The nanobody covers a face of β-strands, and a loop at its edge, on an archease domain-containing protein from Candidatus Altarchaeales. The surface mixes hydrophobic side chains with acidic, basic and amide groups. All structures and binding effects here are computed rather than measured, and may be mistaken.

The target sequence is: MEKFKFIDHISDLQFVAYGKTLNELFENCACAMFEGMMSEINVEEKFECSGNLISENLTDLLHDFLNELLFIFETEHRVFKKFIVDIKKNGNYNLNFIAAGDKSENYIVDVGIKGITYHGLSVEKKEIRGENFWEANVLCDI

The starting nanobody is: DVQLVESGGGLVQPGGSLRLSCAASESISRFNFMAWYRQGPGEQRELVAVIWNNGNTKYADSVKGRFTISRDNAKNMVYLLMSNLRPEDTAVYYCNRSLLGPWGQGTQVTVSS

Predicted structure:
Amino acid sequence: MEKFKFIDHISDLQFVAYGKTLNELFENCACAMFEGMMSEINVEEKFECSGNLISENLTDLLHDFLNELLFIFETEHRVFKKFIVDIKKNGNYNLNFIAAGDKSENYIVDVGIKGITYHGLSVEKKEIRGENFWEANVLCDI
Amino acid sequence: DVQLVESGGGLVQPGGSLRLSCAASESISRFNFMAWYRQGPGEQRELVAVIWNNGNTKYADSVKGRFTISRDNAKNMVYLLMSNLRPEDTAVYYCNRSLLGPWGQGTQVTVSS
Repeated sequence: MEKFKFIDHISDLQFVAYGKTLNELFENCACAMFEGMMSEINVEEKFECSGNLISENLTDLLHDFLNELLFIFETEHRVFKKFIVDIKKNGNYNLNFIAAGDKSENYIVDVGIKGITYHGLSVEKKEIRGENFWEANVLCDI
Repeated sequence: DVQLVESGGGLVQPGGSLRLSCAASESISRFNFMAWYRQGPGEQRELVAVIWNNGNTKYADSVKGRFTISRDNAKNMVYLLMSNLRPEDTAVYYCNRSLLGPWGQGTQVTVSS
């Protein structure tokens, strides 16, 4: 199963991501977003950050997670290659993450993402041939 | 800089158990997470287990169900309880508060019959 694929879109950056678990799905969404901004695959892991997010539902959680990474990219000038996500539900969804990458100035950033929109944003559990997986559709405003 | 010292490694038979310890020179409650890594002969270092300050844990698929990470903030200690050990678990094990280093000397675990 592929991790994600980009979808042709008239004016914005769209991708669909997949994961066997919610953790993998969110990790793959983060990878897709940064790969959508850059074509460079040799991002080094020179620094890291971590954080925690809480949301009532998975769609808000994904929206907030990706926008948090964009905020760090914009304010701290960092691009990320590796993500470790852990999501637990106890009432609300609690997401812990670690992200590792490098200074954005060392790479060519071809596409500027203004934010993650709620338009078409989805996180769904699906079944193909008796196997369950998670799917997310994400539209990034550029 | 925090100093981290790994200990508790050794030679063990397949199916055996071992408890690794990581002693920190500073309060570990200040770190967002602590983790165990391992590096086998000729291999790249890989993440084994993570424990966040809120108590949540995550494990590599290869060790899930066999290894348990824990922490004792009062003693500034992080532990890795390893059970049902296999020859492929043979590696130098490292603890860290970072994915990137710096790395200590680690503690050798050898699983052989």

Numbering runs sequentially along each chain, without an antibody scheme. At the outset, the binder's F33 (CDR1), W52 (CDR2) and L99 (CDR3) converge on target I98. CDR2 also reaches the target's strand from I84 to K88, while CDR3 meets target E45 through E48. Each candidate is built from the best design so far, the template, and compared with it.

Swapped into the template, L99G in CDR3 is predicted to impair binding. The leucine packs against target I84 and I98 while its backbone hydrogen-bonds to E48. With glycine, no reliable pose emerges, plausibly because the hydrophobic side chain is gone and the loop is more flexible.

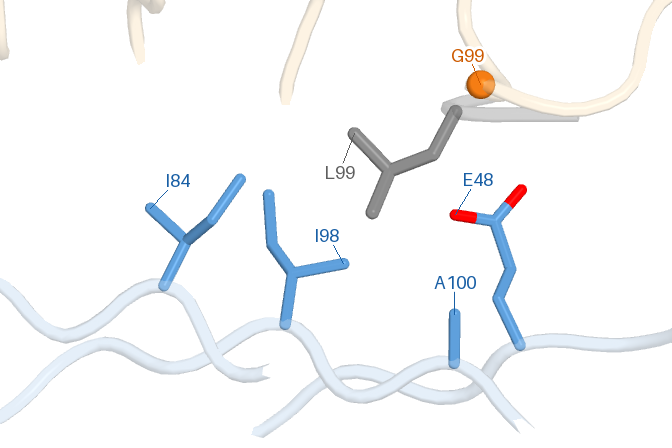
L99G overlaid on the template's pose near target E48, I84 and I98, with the old side chain gray, the new residue orange and target residues blue. In every panel, a dashed line is a polar contact in that particular model; the text follows the consensus of the predictions, so the two can differ.

With L99W and L100K together, the binder likely ranks below the template. These CDR3 leucines cover target I84 and I98 and the E45–F47 loop, respectively. The candidate cannot be placed confidently, and the effects of added bulk and added charge cannot be separated.

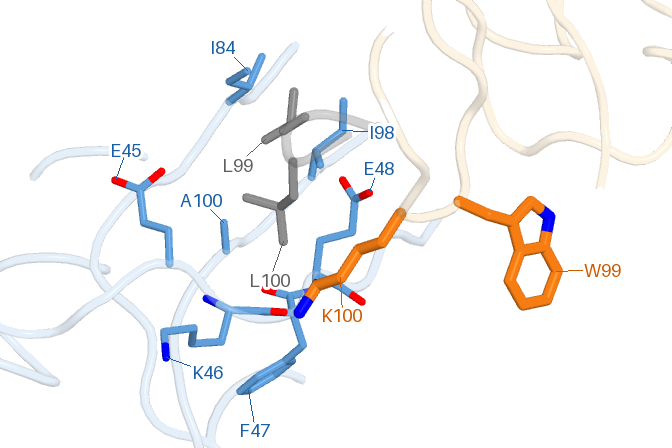
L99W and L100K overlaid on the template's pose near target E45–E48, I84 and I98.

The N56Q candidate is expected to bind more strongly and becomes the template. This CDR2 asparagine only grazes the target. Glutamine, one methylene longer, hydrogen-bonds to both the side chain and backbone of target D86 and rests against K88, so extra reach may help here. Binder W52 also picks up target F97.

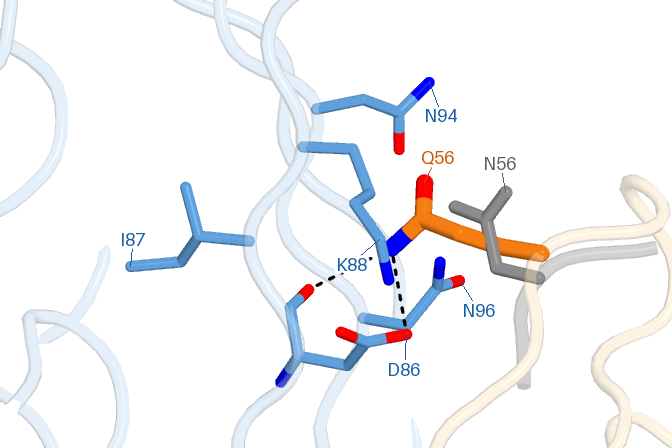
N56Q beside target D86, K88, N94 and N96.

In the K58L candidate, the modelled interaction is greatly strengthened, and the mutation is carried forward. The CDR2 lysine forms a salt bridge with target E27, hydrogen-bonds to the V85 backbone and packs against I84 and D86. Leucine keeps only the D86 packing. The contacts do not explain the gain, though confining and partly desolvating a lysine may cost more than its bonds repay.

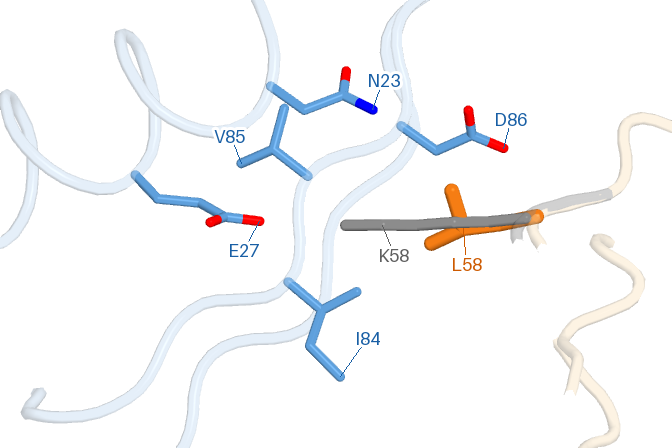
K58L beside target E27, I84, V85 and D86.

The candidate combining F33Y and N54D is a stronger predicted binder and becomes the template. In CDR1, tyrosine keeps the ring against target S50 and I98 and adds a hydrogen bond to E48. In CDR2, aspartate retains the bond to target N96 and adds one to N94, which binder Q56 now also engages. Either mutation, or both, could be responsible.

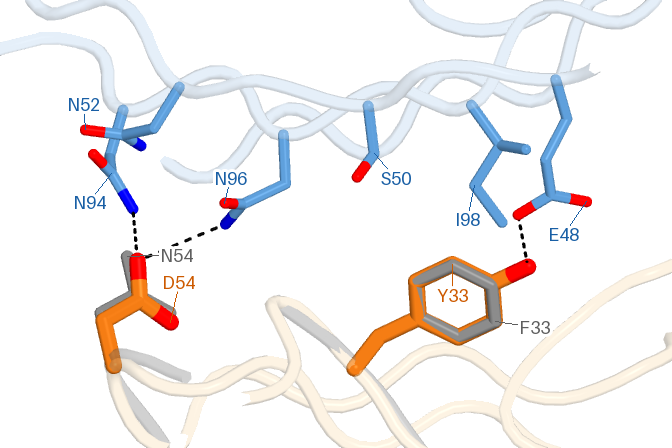
F33Y and N54D with target E48, S50, N94, N96 and I98.

Introduced together, Y33L and L100E severely compromise predicted affinity. One removes the ring and hydroxyl facing target I98 and E48; the other puts a carboxylate where leucine lies along the loop bearing target E45. Both could be costly, but there is no dependable pose to inspect.

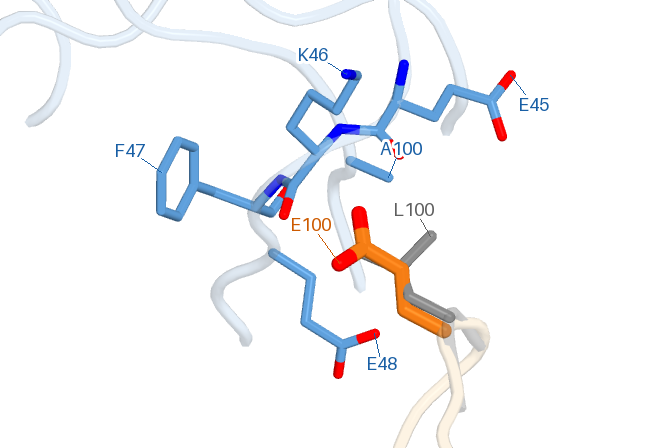
L100E overlaid on the template's pose near target E45, K46 and F47.

On its own, L100W is computed to impair binding sharply. Leucine lies along target E45, K46 and F47, whereas tryptophan keeps only E45 and shifts toward target A100. The binder's framework residue L47 also loses target I84, suggesting that the larger ring disturbs how the nanobody sits.

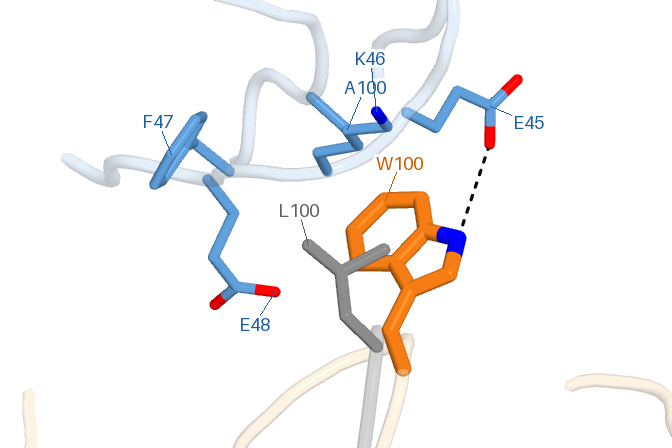
L100W beside target E45, K46, F47 and A100.

With L99Y, the binder probably ranks below the template. Tyrosine keeps the backbone bond to target E48 and the packing against K82, and adds a hydrogen bond to E45 and contact with target A100. However, it gives up I84 and I98, and the new contacts seem a poor exchange for those isoleucines.

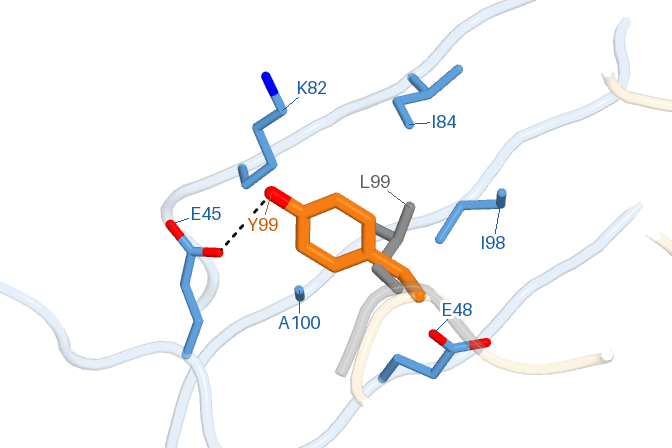
L99Y among target E45, E48, K82, I84, I98 and A100.

The Y33A candidate is expected to bind far more weakly. Alanine still touches target I98 but loses S50 and the hydrogen bond to E48. CDR3 gains some packing, yet binder L99 loses its backbone bond to E48 and L100 leaves target K46. The ring may therefore help position the neighbouring loop.

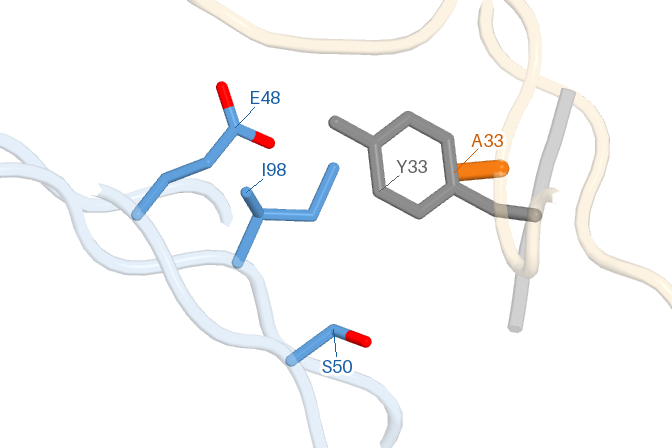
Y33A beside target E48, S50 and I98.

In the Q56N candidate, the modelled interaction is essentially preserved, and the template keeps glutamine. Asparagine retains the packing on target K88 but loses the hydrogen bonds to D86 and N94. Those bonds evidently add little in this context. The intervening mutations may have made glutamine's earlier advantage redundant.

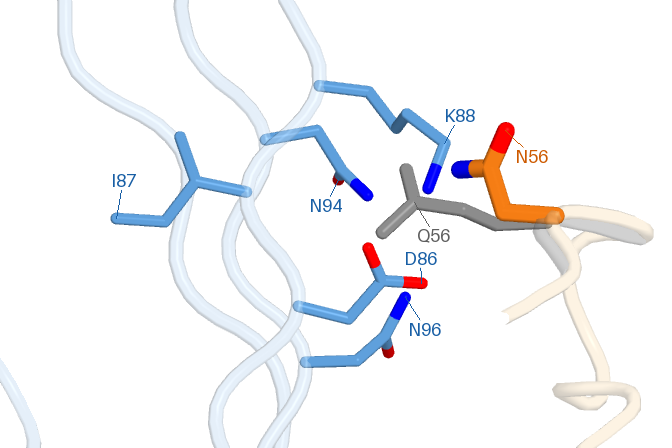
Q56N beside target D86, K88 and N94.

As a variant of the template, L58S is a much weaker predicted binder. Serine replaces leucine's packing on target D86 with a hydrogen bond, while binder W52 and Q56 lose their own bonds to that aspartate. Leucine's nonpolar bulk may support the local arrangement in a way a small hydroxyl cannot.

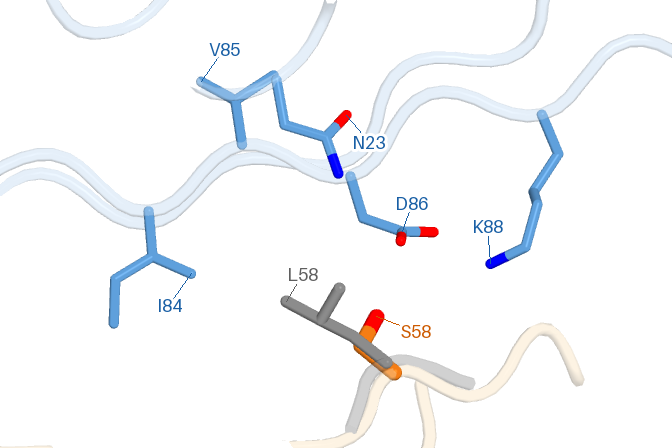
L58S beside target I84, V85 and D86.

Introducing Y33P lowers the computed affinity steeply, and leaves the pose uncertain. Proline has neither the aromatic face that covers target S50 and I98 nor the hydroxyl that reaches E48, and it may also distort the CDR1 backbone.

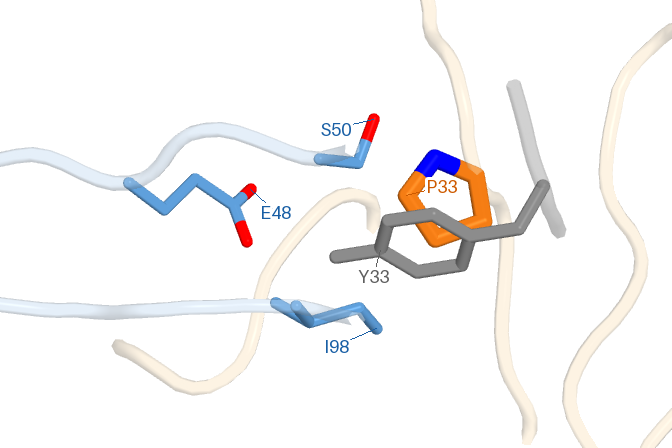
Y33P overlaid on the template's pose near target E48, S50 and I98.

Swapping in Y33I is predicted to impair binding severely, again without a trustworthy pose. Isoleucine is hydrophobic, but short and β-branched where tyrosine is long and flat. Hydrophobicity alone appears insufficient against target S50 and I98.

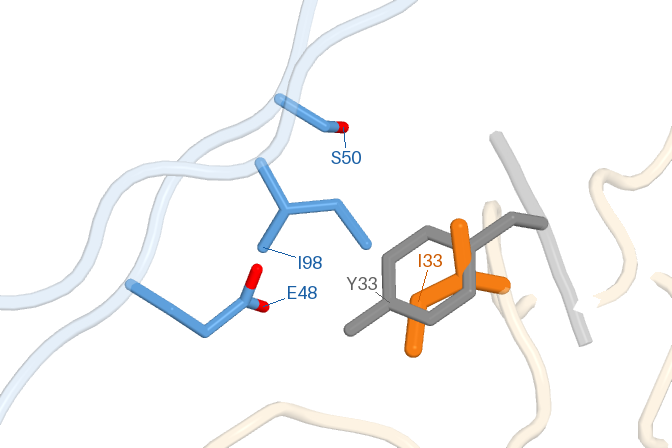
Y33I overlaid on the template's pose near target E48, S50 and I98.

With L58G and S98D, the binder likely ranks far below the template. Glycine loses the packing on target D86 and only brushes I84. In CDR3, serine's hydrogen bond to target E48 gives way to an aspartate pressed against that glutamate, and binder L99 leaves I84. Lost bulk and charge repulsion could each contribute.

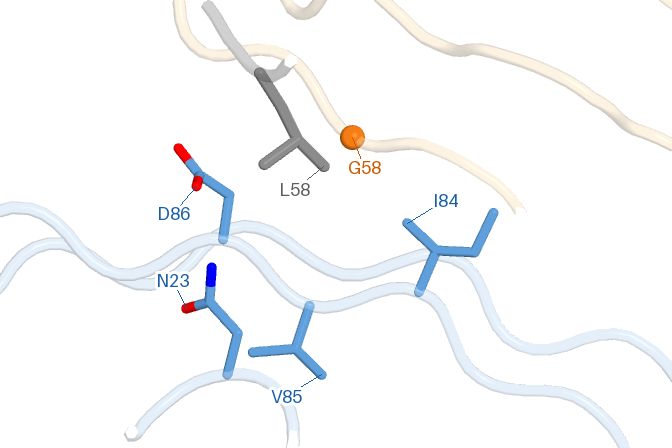
L58G beside target I84, V85 and D86.

The candidate pairing D54S with L100H is expected to bind much more weakly. Serine makes no persistent target contact where aspartate bonds to N94 and N96, and binder Q56 also loses N94. Histidine trades leucine's packing along the target loop for a hydrogen bond to the E45 backbone. Both regions suffer, so neither mutation can be singled out.

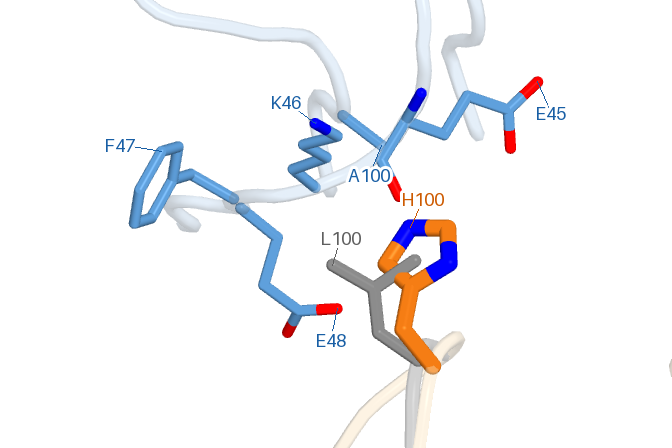
L100H beside target E45, K46 and F47.

In the W52Y candidate, the modelled interaction is greatly weakened. This CDR2 tryptophan spans target D86, N96, F97 and I98 and hydrogen-bonds to D86. Tyrosine yields no convincing pose, suggesting that its single ring cannot replace the broad indole and its NH donor.

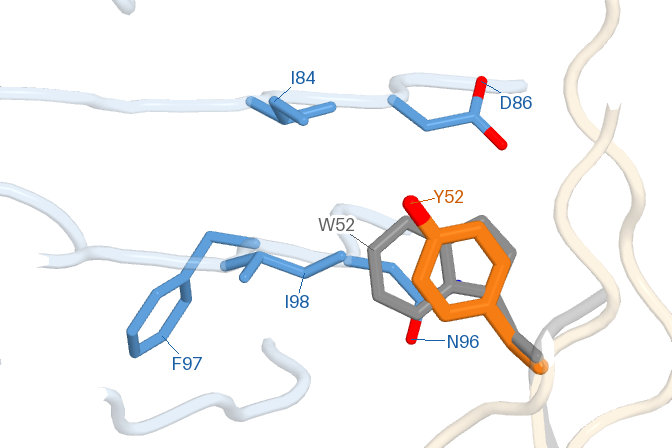
W52Y with target D86, N96, F97 and I98.

Combining W52Y with D54H gives a far weaker predicted binder. Here the contacts can be read: tyrosine packs against target D86 and N96 but loses F97, I98 and the D86 hydrogen bond. Histidine bonds to N96 without N94. Binder Q56 gains a bond to N96 while losing those to N94 and the D86 backbone. Histidine evidently does not compensate for the smaller ring.

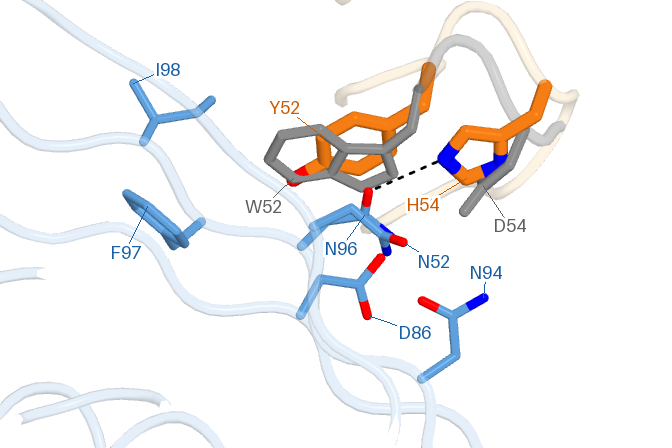
W52Y and D54H with target D86, N94, N96, F97 and I98.

Introduced together, W52L and Q56T heavily compromise the computed affinity, and no pose is well supported. Both shorten CDR2 side chains that hydrogen-bond to target D86. The loss of the indole fits the other results at position 52, but threonine's share is unknown.

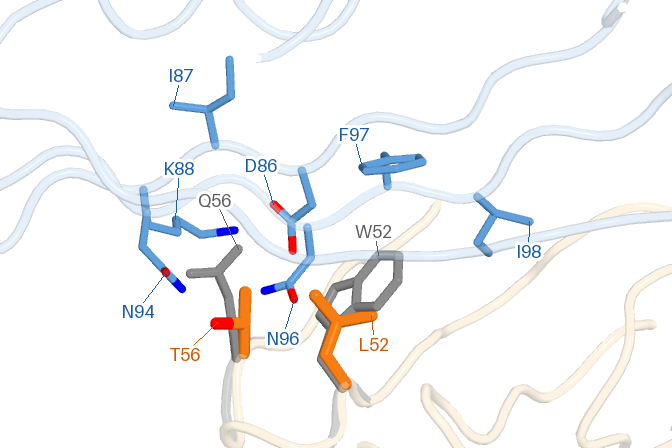
W52L and Q56T overlaid on the template's pose near target D86, K88, N96 and I98.

The best design carries F33Y, N54D, N56Q and K58L. It is predicted to bind far better than the starting nanobody, with a confidently modelled interface.

Its sequence is: DVQLVESGGGLVQPGGSLRLSCAASESISRFNYMAWYRQGPGEQRELVAVIWNDGQTLYADSVKGRFTISRDNAKNMVYLLMSNLRPEDTAVYYCNRSLLGPWGQGTQVTVSS

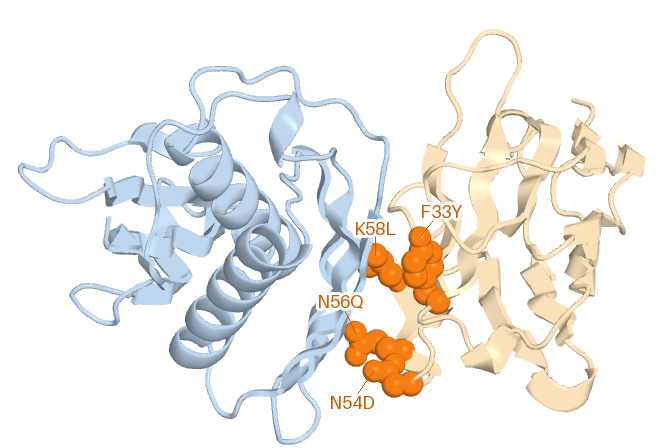
The final complex, with the target pale blue, the binder pale orange and the mutated side chains as orange spheres.

On this target, the predictions favor a closely fitted hydrophobic cluster around I98 and I84: an aromatic ring at binder position 33, tryptophan at 52 and leucine at 99. They also favor leucine at 100 along the target's E45–F47 loop, and leucine over lysine or serine at 58, beside target D86. Around this core, the preferred design places hydroxyls at 33 and 98 toward target E48, aspartate at 54 toward target N94 and N96, and an amide at 56, where glutamine and asparagine end up comparable. The evidence for the tyrosine hydroxyl, D54 and S98 comes only from paired mutations, so those preferences are less certain.

The predictions argue against shrinking W52, removing the ring at 33, or replacing the CDR3 leucines with bulky aromatics. A new hydrogen bond is no guarantee of improvement, particularly when it displaces well-fitted nonpolar packing.